# Mutating a nanobody against a DUF433 domain-containing protein

The target is a DUF433 domain-containing protein, and the chain used here may be just one domain of it.

Target sequence: MRHQAVKDKAPIHPYISRKKEICDGSPIIKRTRVRVIDIAIEYDRLGYSPDQIADAHPHLGLFQIHDALSYYYEHQEELDAEIASRKKALAELRREFVPKPEEPGE

Starting nanobody: EVQLVESGGGLVQPGRSLTLSCAASGFDLSNRLAGWYRQAPGKQRELVAAIDTGLTDYADSVKGRFTISRDNAKNSIYLQMNSLRPEDTALYYCAALPDETSKEFYWGQGTQVTVSS

Predicted starting complex, target first:
Amino acid sequence: MRHQAVKDKAPIHPYISRKKEICDGSPIIKRTRVRVIDIAIEYDRLGYSPDQIADAHPHLGLFQIHDALSYYYEHQEELDAEIASRKKALAELRREFVPKPEEPGE
Amino acid sequence: EVQLVESGGGLVQPGRSLTLSCAASGFDLSNRLAGWYRQAPGKQRELVAAIDTGLTDYADSVKGRFTISRDNAKNSIYLQMNSLRPEDTALYYCAALPDETSKEFYWGQGTQVTVSS
């Protein structure tokens, strides 16, 4: 599949993907469960350098971290809304709407 | 196999501290919604602290006294409990959401914390 005009305008983030079945479709670093928003929170909210982020994620290289940050700023409005929604969901866990799962192990 | 194993519970006097640990095996805890719940006799299970990446939330009754943290290298979360009170007496459970699509929490067996006045 070469030389399709639509293909030439495809996203240029080779290390980022979305799959509905992984992290509920949140953008992730390919072949990991690390979300783009995870990297964005560490960098923008917590003030960690890319090197410090790599230390916290020993399976990631700096190229993946920088690609995630690039993706984040390109899609910032959407991803900031996702961060806000997750923060709200954490606060709502106290409403006692916790399913009564039996045991771990499945 | 997926397991969550809590440790660090015990009997302590009021005002003392404990650190609870929860080690995960069979899945990567580092990017999951995870937390600590507790259940006292005759009461409903309640959230104590939760963590999702660097985002945290706490029950009002423990804010300023308890701190949840995560160590990705050890695939573990912790609950630092300071200034313990008799009303903190409960069975403490670690819980984690190992698969975002399933919405099913995995639970540990619990570790007992008893604060005797």

The site on the target combines helical residues, including Ile41, Arg86, Leu90 and Arg94, with loop residues such as Asp24, Arg33, Arg35 and Val98. Numbering runs sequentially along each chain and follows no antibody scheme.

All structures and binding outcomes here are computed predictions, not measurements. Each round mutates the template, the best design so far. The first template is the starting nanobody, which has no reliable modelled position on the target.

## Round 1: p.Tyr106Leu

One would expect the p.Tyr106Leu variant to bind about as tightly as the template. The new CDR3 leucine makes no consistent contact with the target, and the template offers no dependable pose for comparison. Tyr106 stays.

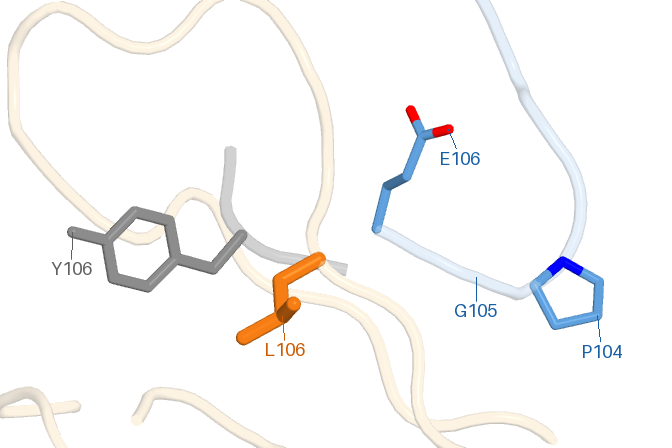
The p.Tyr106Leu site, with the old side chain gray, the new one orange, and target Pro104, Gly105 and Glu106 blue. Here and below, any dashes link polar atoms that lie close in one sampled model; the description keeps to bonds found in a majority of the models.

## Round 2: p.Asp52Pro

Per the model, binding after p.Asp52Pro moves downward relative to the template. Proline removes a negative charge from CDR2 and restricts its backbone, but neither design is placed reliably, so contacts cannot explain the loss. Asp52 stays.

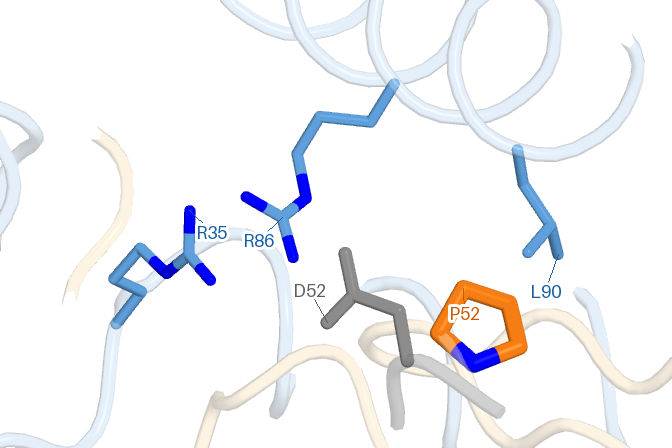
The p.Asp52Pro site with target Arg35, Arg86 and Leu90.

## Round 3: p.Ala50Val and p.Thr53Trp

The binder with p.Ala50Val and p.Thr53Trp is predicted to underperform the template. Both mutations add bulk to CDR2. With no trustworthy pose before or after, the cause remains open, and neither is kept.

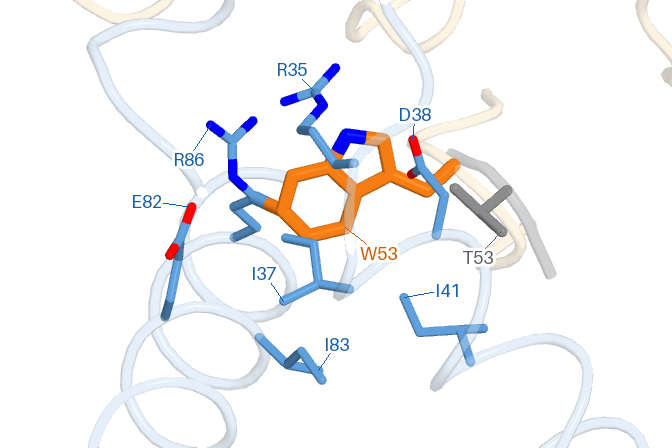
The p.Thr53Trp site with target residues including Arg35, Asp38, Ile41 and Arg86.

## Round 4: p.Thr53Gly

Predicted affinity after p.Thr53Gly stands above that of the template. The nanobody now has a credible pose, in which Gly53 of CDR2 grazes target Arg35 and Asp38. Such light contact suggests that the benefit comes from removing a branched side chain or freeing the backbone, either of which could let the loop settle. This variant becomes the template.

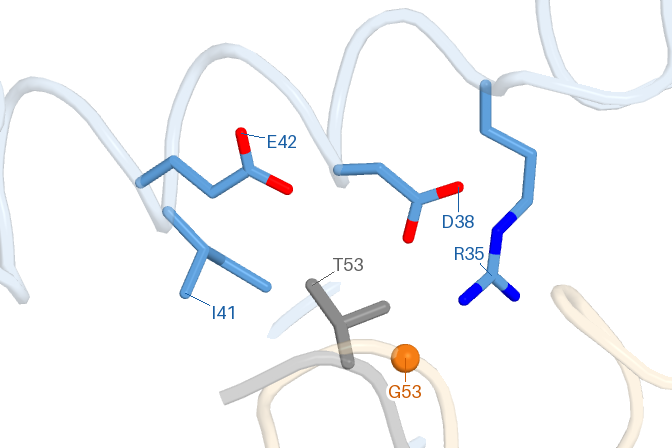
The p.Thr53Gly site with target Arg35, Asp38, Ile41 and Glu42.

## Round 5: p.Arg32Trp and p.Glu100Gln

With p.Arg32Trp and p.Glu100Gln, one would expect binding about as tight as the template's. Two like-charge pairings disappear: CDR1 Arg32 beside target Arg33, and CDR3 Glu100 beside target Asp24. However, Trp32 finds no stable partner and Gln100 only brushes target Ala89. Binder Arg45 and Leu47 also lose their packing against target Pro99 and Leu93, respectively, which may offset any relief from repulsion. The template is unchanged.

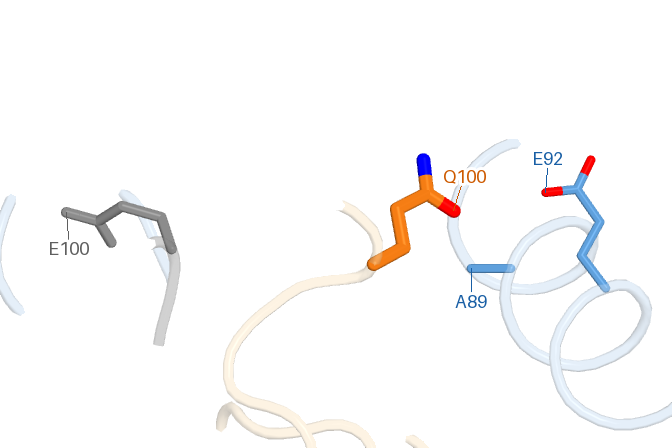
The p.Glu100Gln site with target Ala89 and Glu92, the old binder superposed on the new pose.

## Round 6: p.Leu55Met and p.Asp57Tyr

Modelled binding falls relative to the template after p.Leu55Met and p.Asp57Tyr. In the template's CDR2, Leu55 rests against target Ile41, Arg86 and Lys87, while Asp57 touches target Leu90 and forms a salt bridge with target Arg94. The variant cannot be placed reliably. Disturbing these contacts probably matters, though the two mutations' effects cannot be separated. Both are discarded.

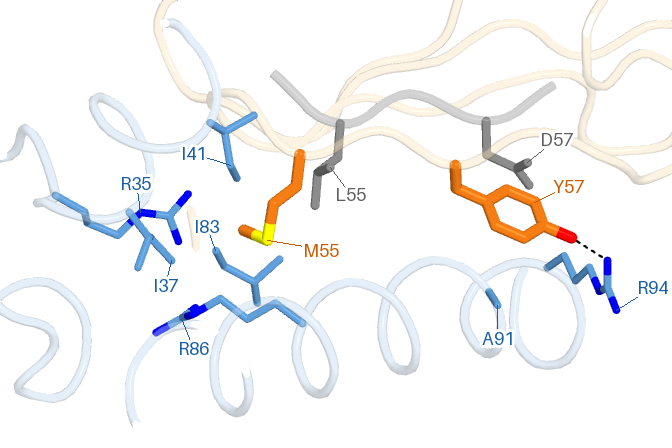
The p.Leu55Met and p.Asp57Tyr sites with target residues including Ile41, Ile83, Arg86 and Arg94.

## Round 7: p.Arg32Lys

The binder with p.Arg32Lys roughly matches the template in predicted binding. Lysine, like arginine, holds a positive charge near target Arg33, so the electrostatic situation changes little. The binder keeps Arg32.

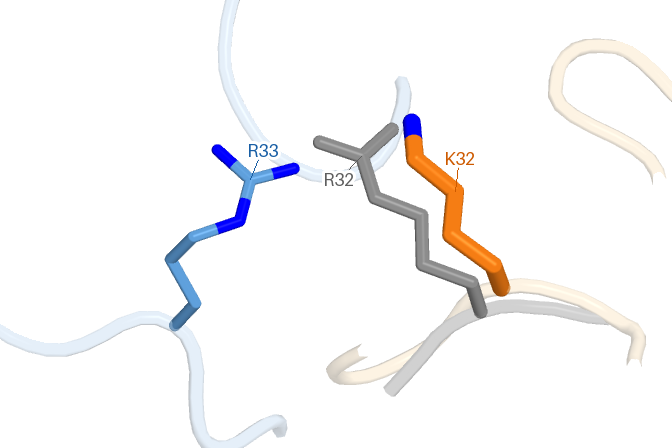
The p.Arg32Lys site with target Arg33.

## Round 8: p.Glu100Arg

Computed affinity after p.Glu100Arg stands about level with the template's. Reversing the charge replaces a like-charge pairing with packing and a salt bridge to target Asp24, while binder Arg45 loses contact with target Pro99. The changes may cancel, or the bridge may be worth little, since charged groups must shed water to pair. Glu100 stays.

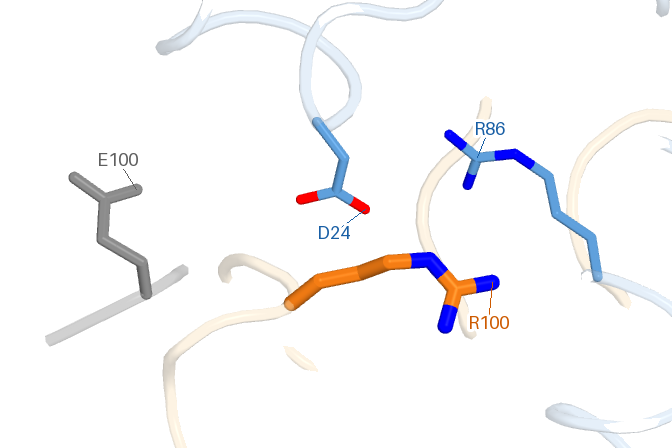
The p.Glu100Arg site with target Asp24 and Arg86, the old binder superposed on the new pose.

## Round 9: p.Asp28Pro

One would expect the p.Asp28Pro variant to hold the target about as tightly as the template does. Asp28 in CDR1 lies against target Arg33, whereas proline has no lasting contact. That interaction therefore seems dispensable. The mutation is not carried forward.

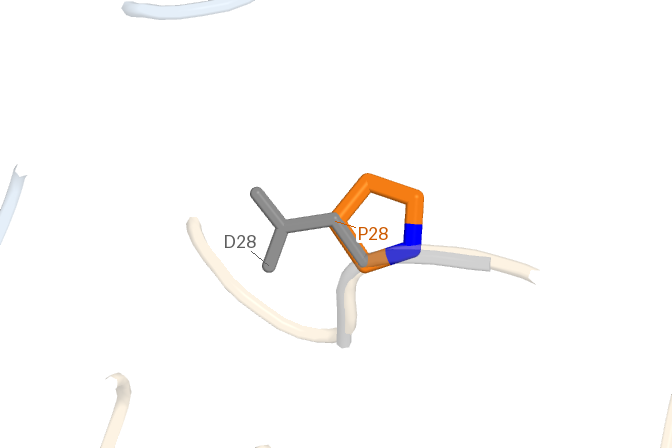
The p.Asp28Pro site, the old binder superposed on the new pose, with no target residue near enough to draw.

## Round 10: p.Glu100Gln

Per the model, p.Glu100Gln alone moves binding neither clearly up nor down from the template. Neutral glutamine sits against target Asp24 without glutamate's like charge. Negative, positive and neutral side chains have now fared similarly, suggesting that charge at this position matters little. The template stands.

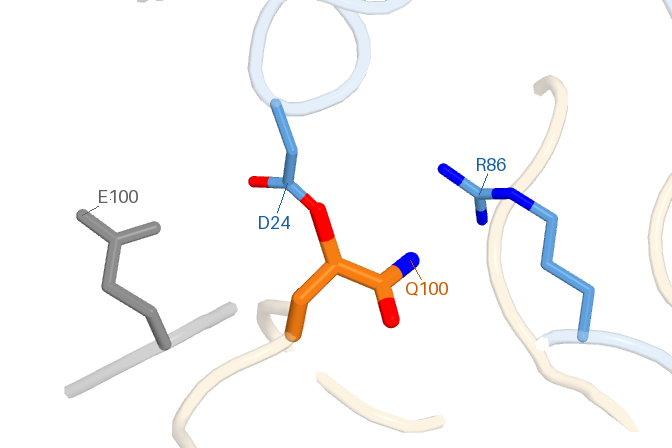
The p.Glu100Gln site with target Asp24 and Arg86, the old binder superposed on the new pose.

## Round 11: p.Ser30Val

The binder with p.Ser30Val is predicted to outbind the template. Ser30 in CDR1 has no consistent partner, but valine lightly touches target Arg33 and Val34. Framework Gln44 also gains packing against target Phe97. A small nonpolar group plausibly suits this target loop better than a hydroxyl, although the direct contact is slight. Val30 enters the template.

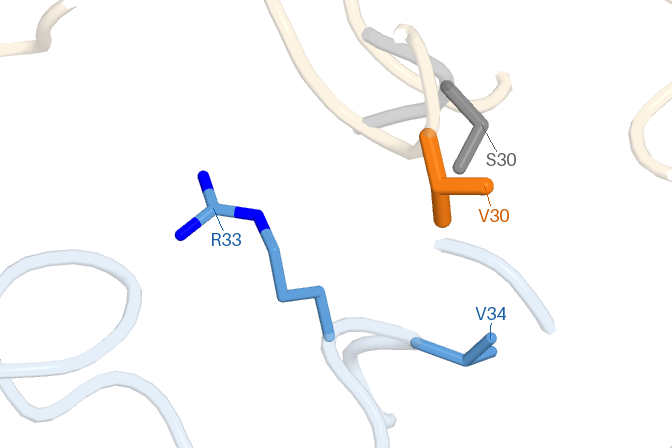
The p.Ser30Val site with target Arg33 and Val34.

## Round 12: p.Asn31Gly and p.Lys103Arg

Predicted affinity after p.Asn31Gly and p.Lys103Arg stands above the template's. Asn31 in CDR1 hydrogen-bonds to target Asp38 and the backbone of target Arg33; Gly31 instead bonds to that arginine through its own backbone. Binder Val30 now packs against target Val34 and binder Leu33 against target Leu90, while binder Gln44 leaves target Phe97.

CDR3 position 103 has no persistent contact with either side chain. Closer seating of CDR1 is thus a reasonable inference, but glycine's contribution is not isolated. Both mutations are carried forward.

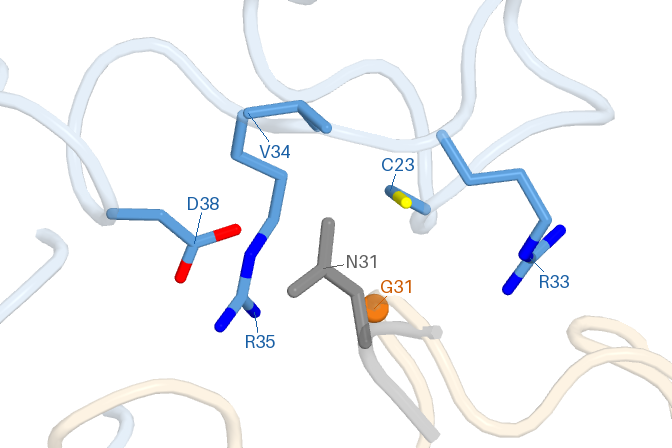
The p.Asn31Gly site with target Cys23, Arg33, Val34, Arg35 and Asp38.

## Round 13: p.Asp28Thr and p.Asp57Ile

One would expect the variant with p.Asp28Thr and p.Asp57Ile to bind more tightly than the template. Binder position 28 skims target Arg33 before and after. Ile57 gives up aspartate's salt bridge to target Arg94 but extends the packing from target Leu90 to Ala91 and Arg94. Binder Glu100 meanwhile trades a salt bridge with target Arg33 for contact with target Asp24.

These helical residues, including the hydrocarbon stem of Arg94, offer a nonpolar surface that may reward isoleucine, although the gain belongs to the pair. Both join the template.

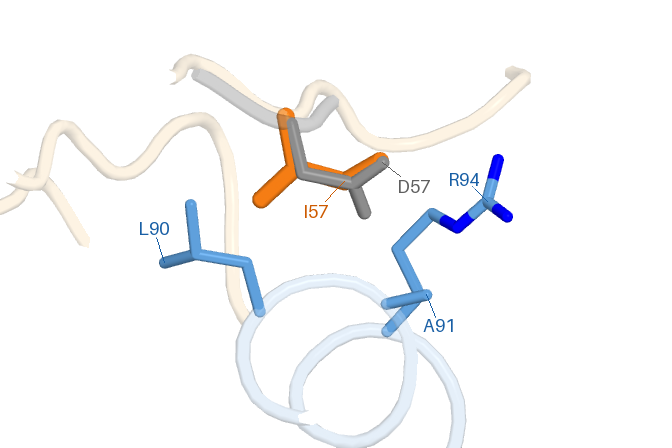
The p.Asp57Ile site with target Leu90, Ala91 and Arg94.

## Round 14: p.Leu55Asp and p.Thr56Trp

Modelled binding after p.Leu55Asp and p.Thr56Trp drops far below the template's. Binder Leu55 nestles among target Ile41, Ile83, Arg86 and Lys87, while binder Thr56 just reaches target Leu90. The variant has no dependable pose. Burying a carboxylate beside two isoleucines is probably costly, and tryptophan may add crowding. Neither is kept.

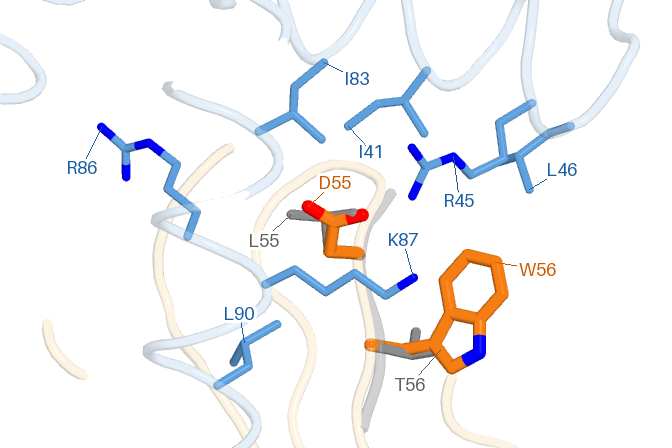
The p.Leu55Asp and p.Thr56Trp sites, superposed on the earlier pose, with target residues including Ile41, Ile83, Lys87 and Leu90.

## Round 15: p.Asp52Asn and p.Ile57Leu

The binder with p.Asp52Asn and p.Ile57Leu is predicted to underperform the template by a wide margin. Asp52 forms salt bridges with target Arg35 and Arg86 and contacts target Leu90; asparagine manages only a hydrogen bond to Arg35. Leu57 keeps the same partners as isoleucine. Elsewhere, binder Leu33 and Glu100 lose their packing against target Leu90 and Asp24, respectively.

Removing the charge between two arginines is the likelier cause, though leucine's different shape may contribute. The template is retained.

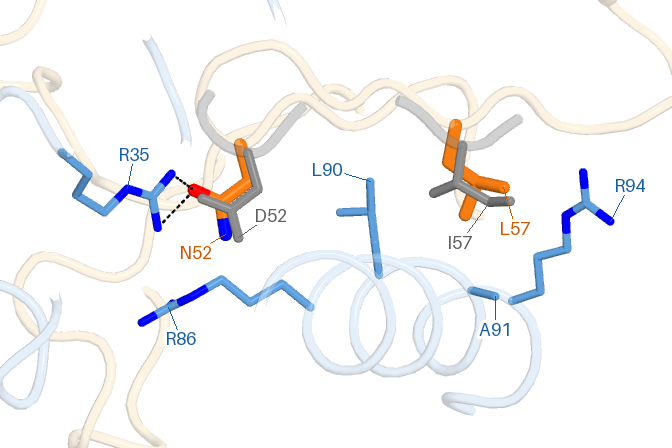
The p.Asp52Asn and p.Ile57Leu sites with target Arg35, Arg86, Leu90, Ala91 and Arg94.

## Round 16: p.Arg32Trp and p.Ile57Trp

Computed affinity after p.Arg32Trp and p.Ile57Trp stands far below the template's. Trp32 removes the like charge near target Arg33 but also most of the contact. Trp57 still lies against target Leu90, Ala91 and Arg94. However, salt bridges from binder Asp52 to target Arg86 and from binder Asp60 to target Arg94 vanish, as does binder Leu33's packing against target Leu90.

Binder Arg45 and Trp107 gain contact with target Pro99, suggesting that the added bulk shifts the nanobody away from more valuable interactions. Both mutations are dropped.

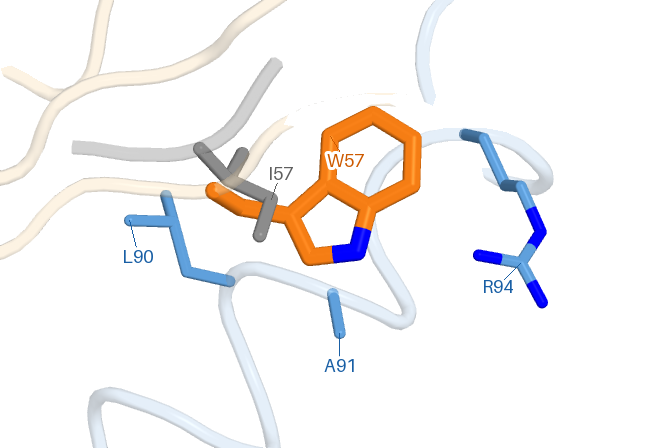
The p.Ile57Trp site with target Leu90, Ala91 and Arg94.

## Round 17: p.Gly54Leu and p.Tyr58Gln

One would expect p.Gly54Leu with p.Tyr58Gln to weaken binding relative to the template. In CDR2, Gly54 only brushes target Asp38, Ile41 and Leu46, whereas leucine packs against target Ile41 and Glu42. Gln58 replaces tyrosine's faint contact with a backbone hydrogen bond to target Arg94. Yet binder Val30 and Leu33 lose their packing against target Val34 and Leu90, so the local gains may come at CDR1's expense. The template stays.

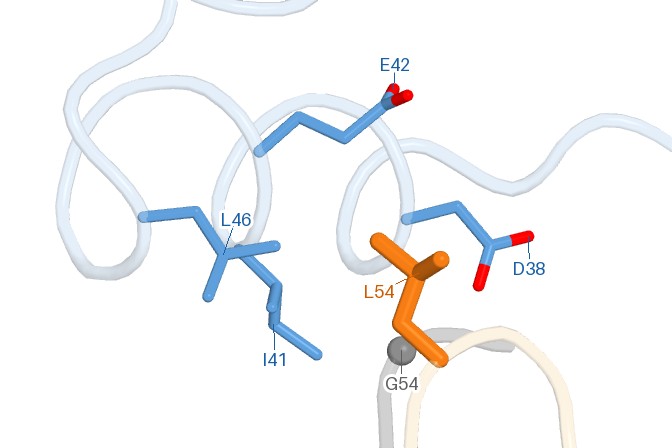
The p.Gly54Leu site with target Asp38, Ile41, Glu42 and Leu46.

## The resulting design

The best design is the template from round 13, carrying p.Asp28Thr, p.Ser30Val, p.Asn31Gly, p.Thr53Gly, p.Asp57Ile and p.Lys103Arg. It is predicted to bind far better than the starting nanobody, with moderate confidence in the modelled interface.

Final sequence: EVQLVESGGGLVQPGRSLTLSCAASGFTLVGRLAGWYRQAPGKQRELVAAIDGGLTIYADSVKGRFTISRDNAKNSIYLQMNSLRPEDTALYYCAALPDETSREFYWGQGTQVTVSS

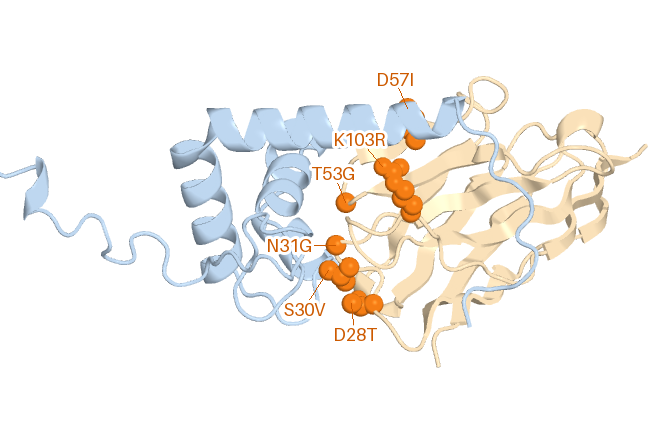
The whole final complex, with the target pale blue, the binder pale orange, and side chains that differ from the start as orange spheres.

## What this target wants from a binder

The predictions favor an interface centred on CDR2. Binder position 52 suits a negative charge that can pair with target Arg35 and Arg86, and position 53 suits glycine. Medium-sized aliphatic side chains cover the nonpolar patches: Leu55 against target Ile41 and Ile83, and Ile57 against target Leu90, Ala91 and Arg94. Much of this rests on paired mutations, so most individual assignments are inferences.

In CDR1, the favored arrangement has nonpolar Val30 and compact Gly31, both making backbone hydrogen bonds to target Arg33, with binder Leu33 against target Leu90 and Leu93. The framework extends the interface in the final model: Tyr37 and Trp107 meet target Val98, Gln44 again meets target Phe97, and Arg45 meets target Pro101. Binder Leu47 lies against target Leu93 and Arg94, and binder Asp60 forms a salt bridge with the latter.

Changing the charge at binder positions 32 and 100 brings no predicted gain. The predictions argue against designs that neutralize position 52, put a charge at 55, or add bulky side chains at 53, 54, 56 or 57. They favor a compact CDR2 that keeps its salt bridges and leaves CDR1 seated on the target.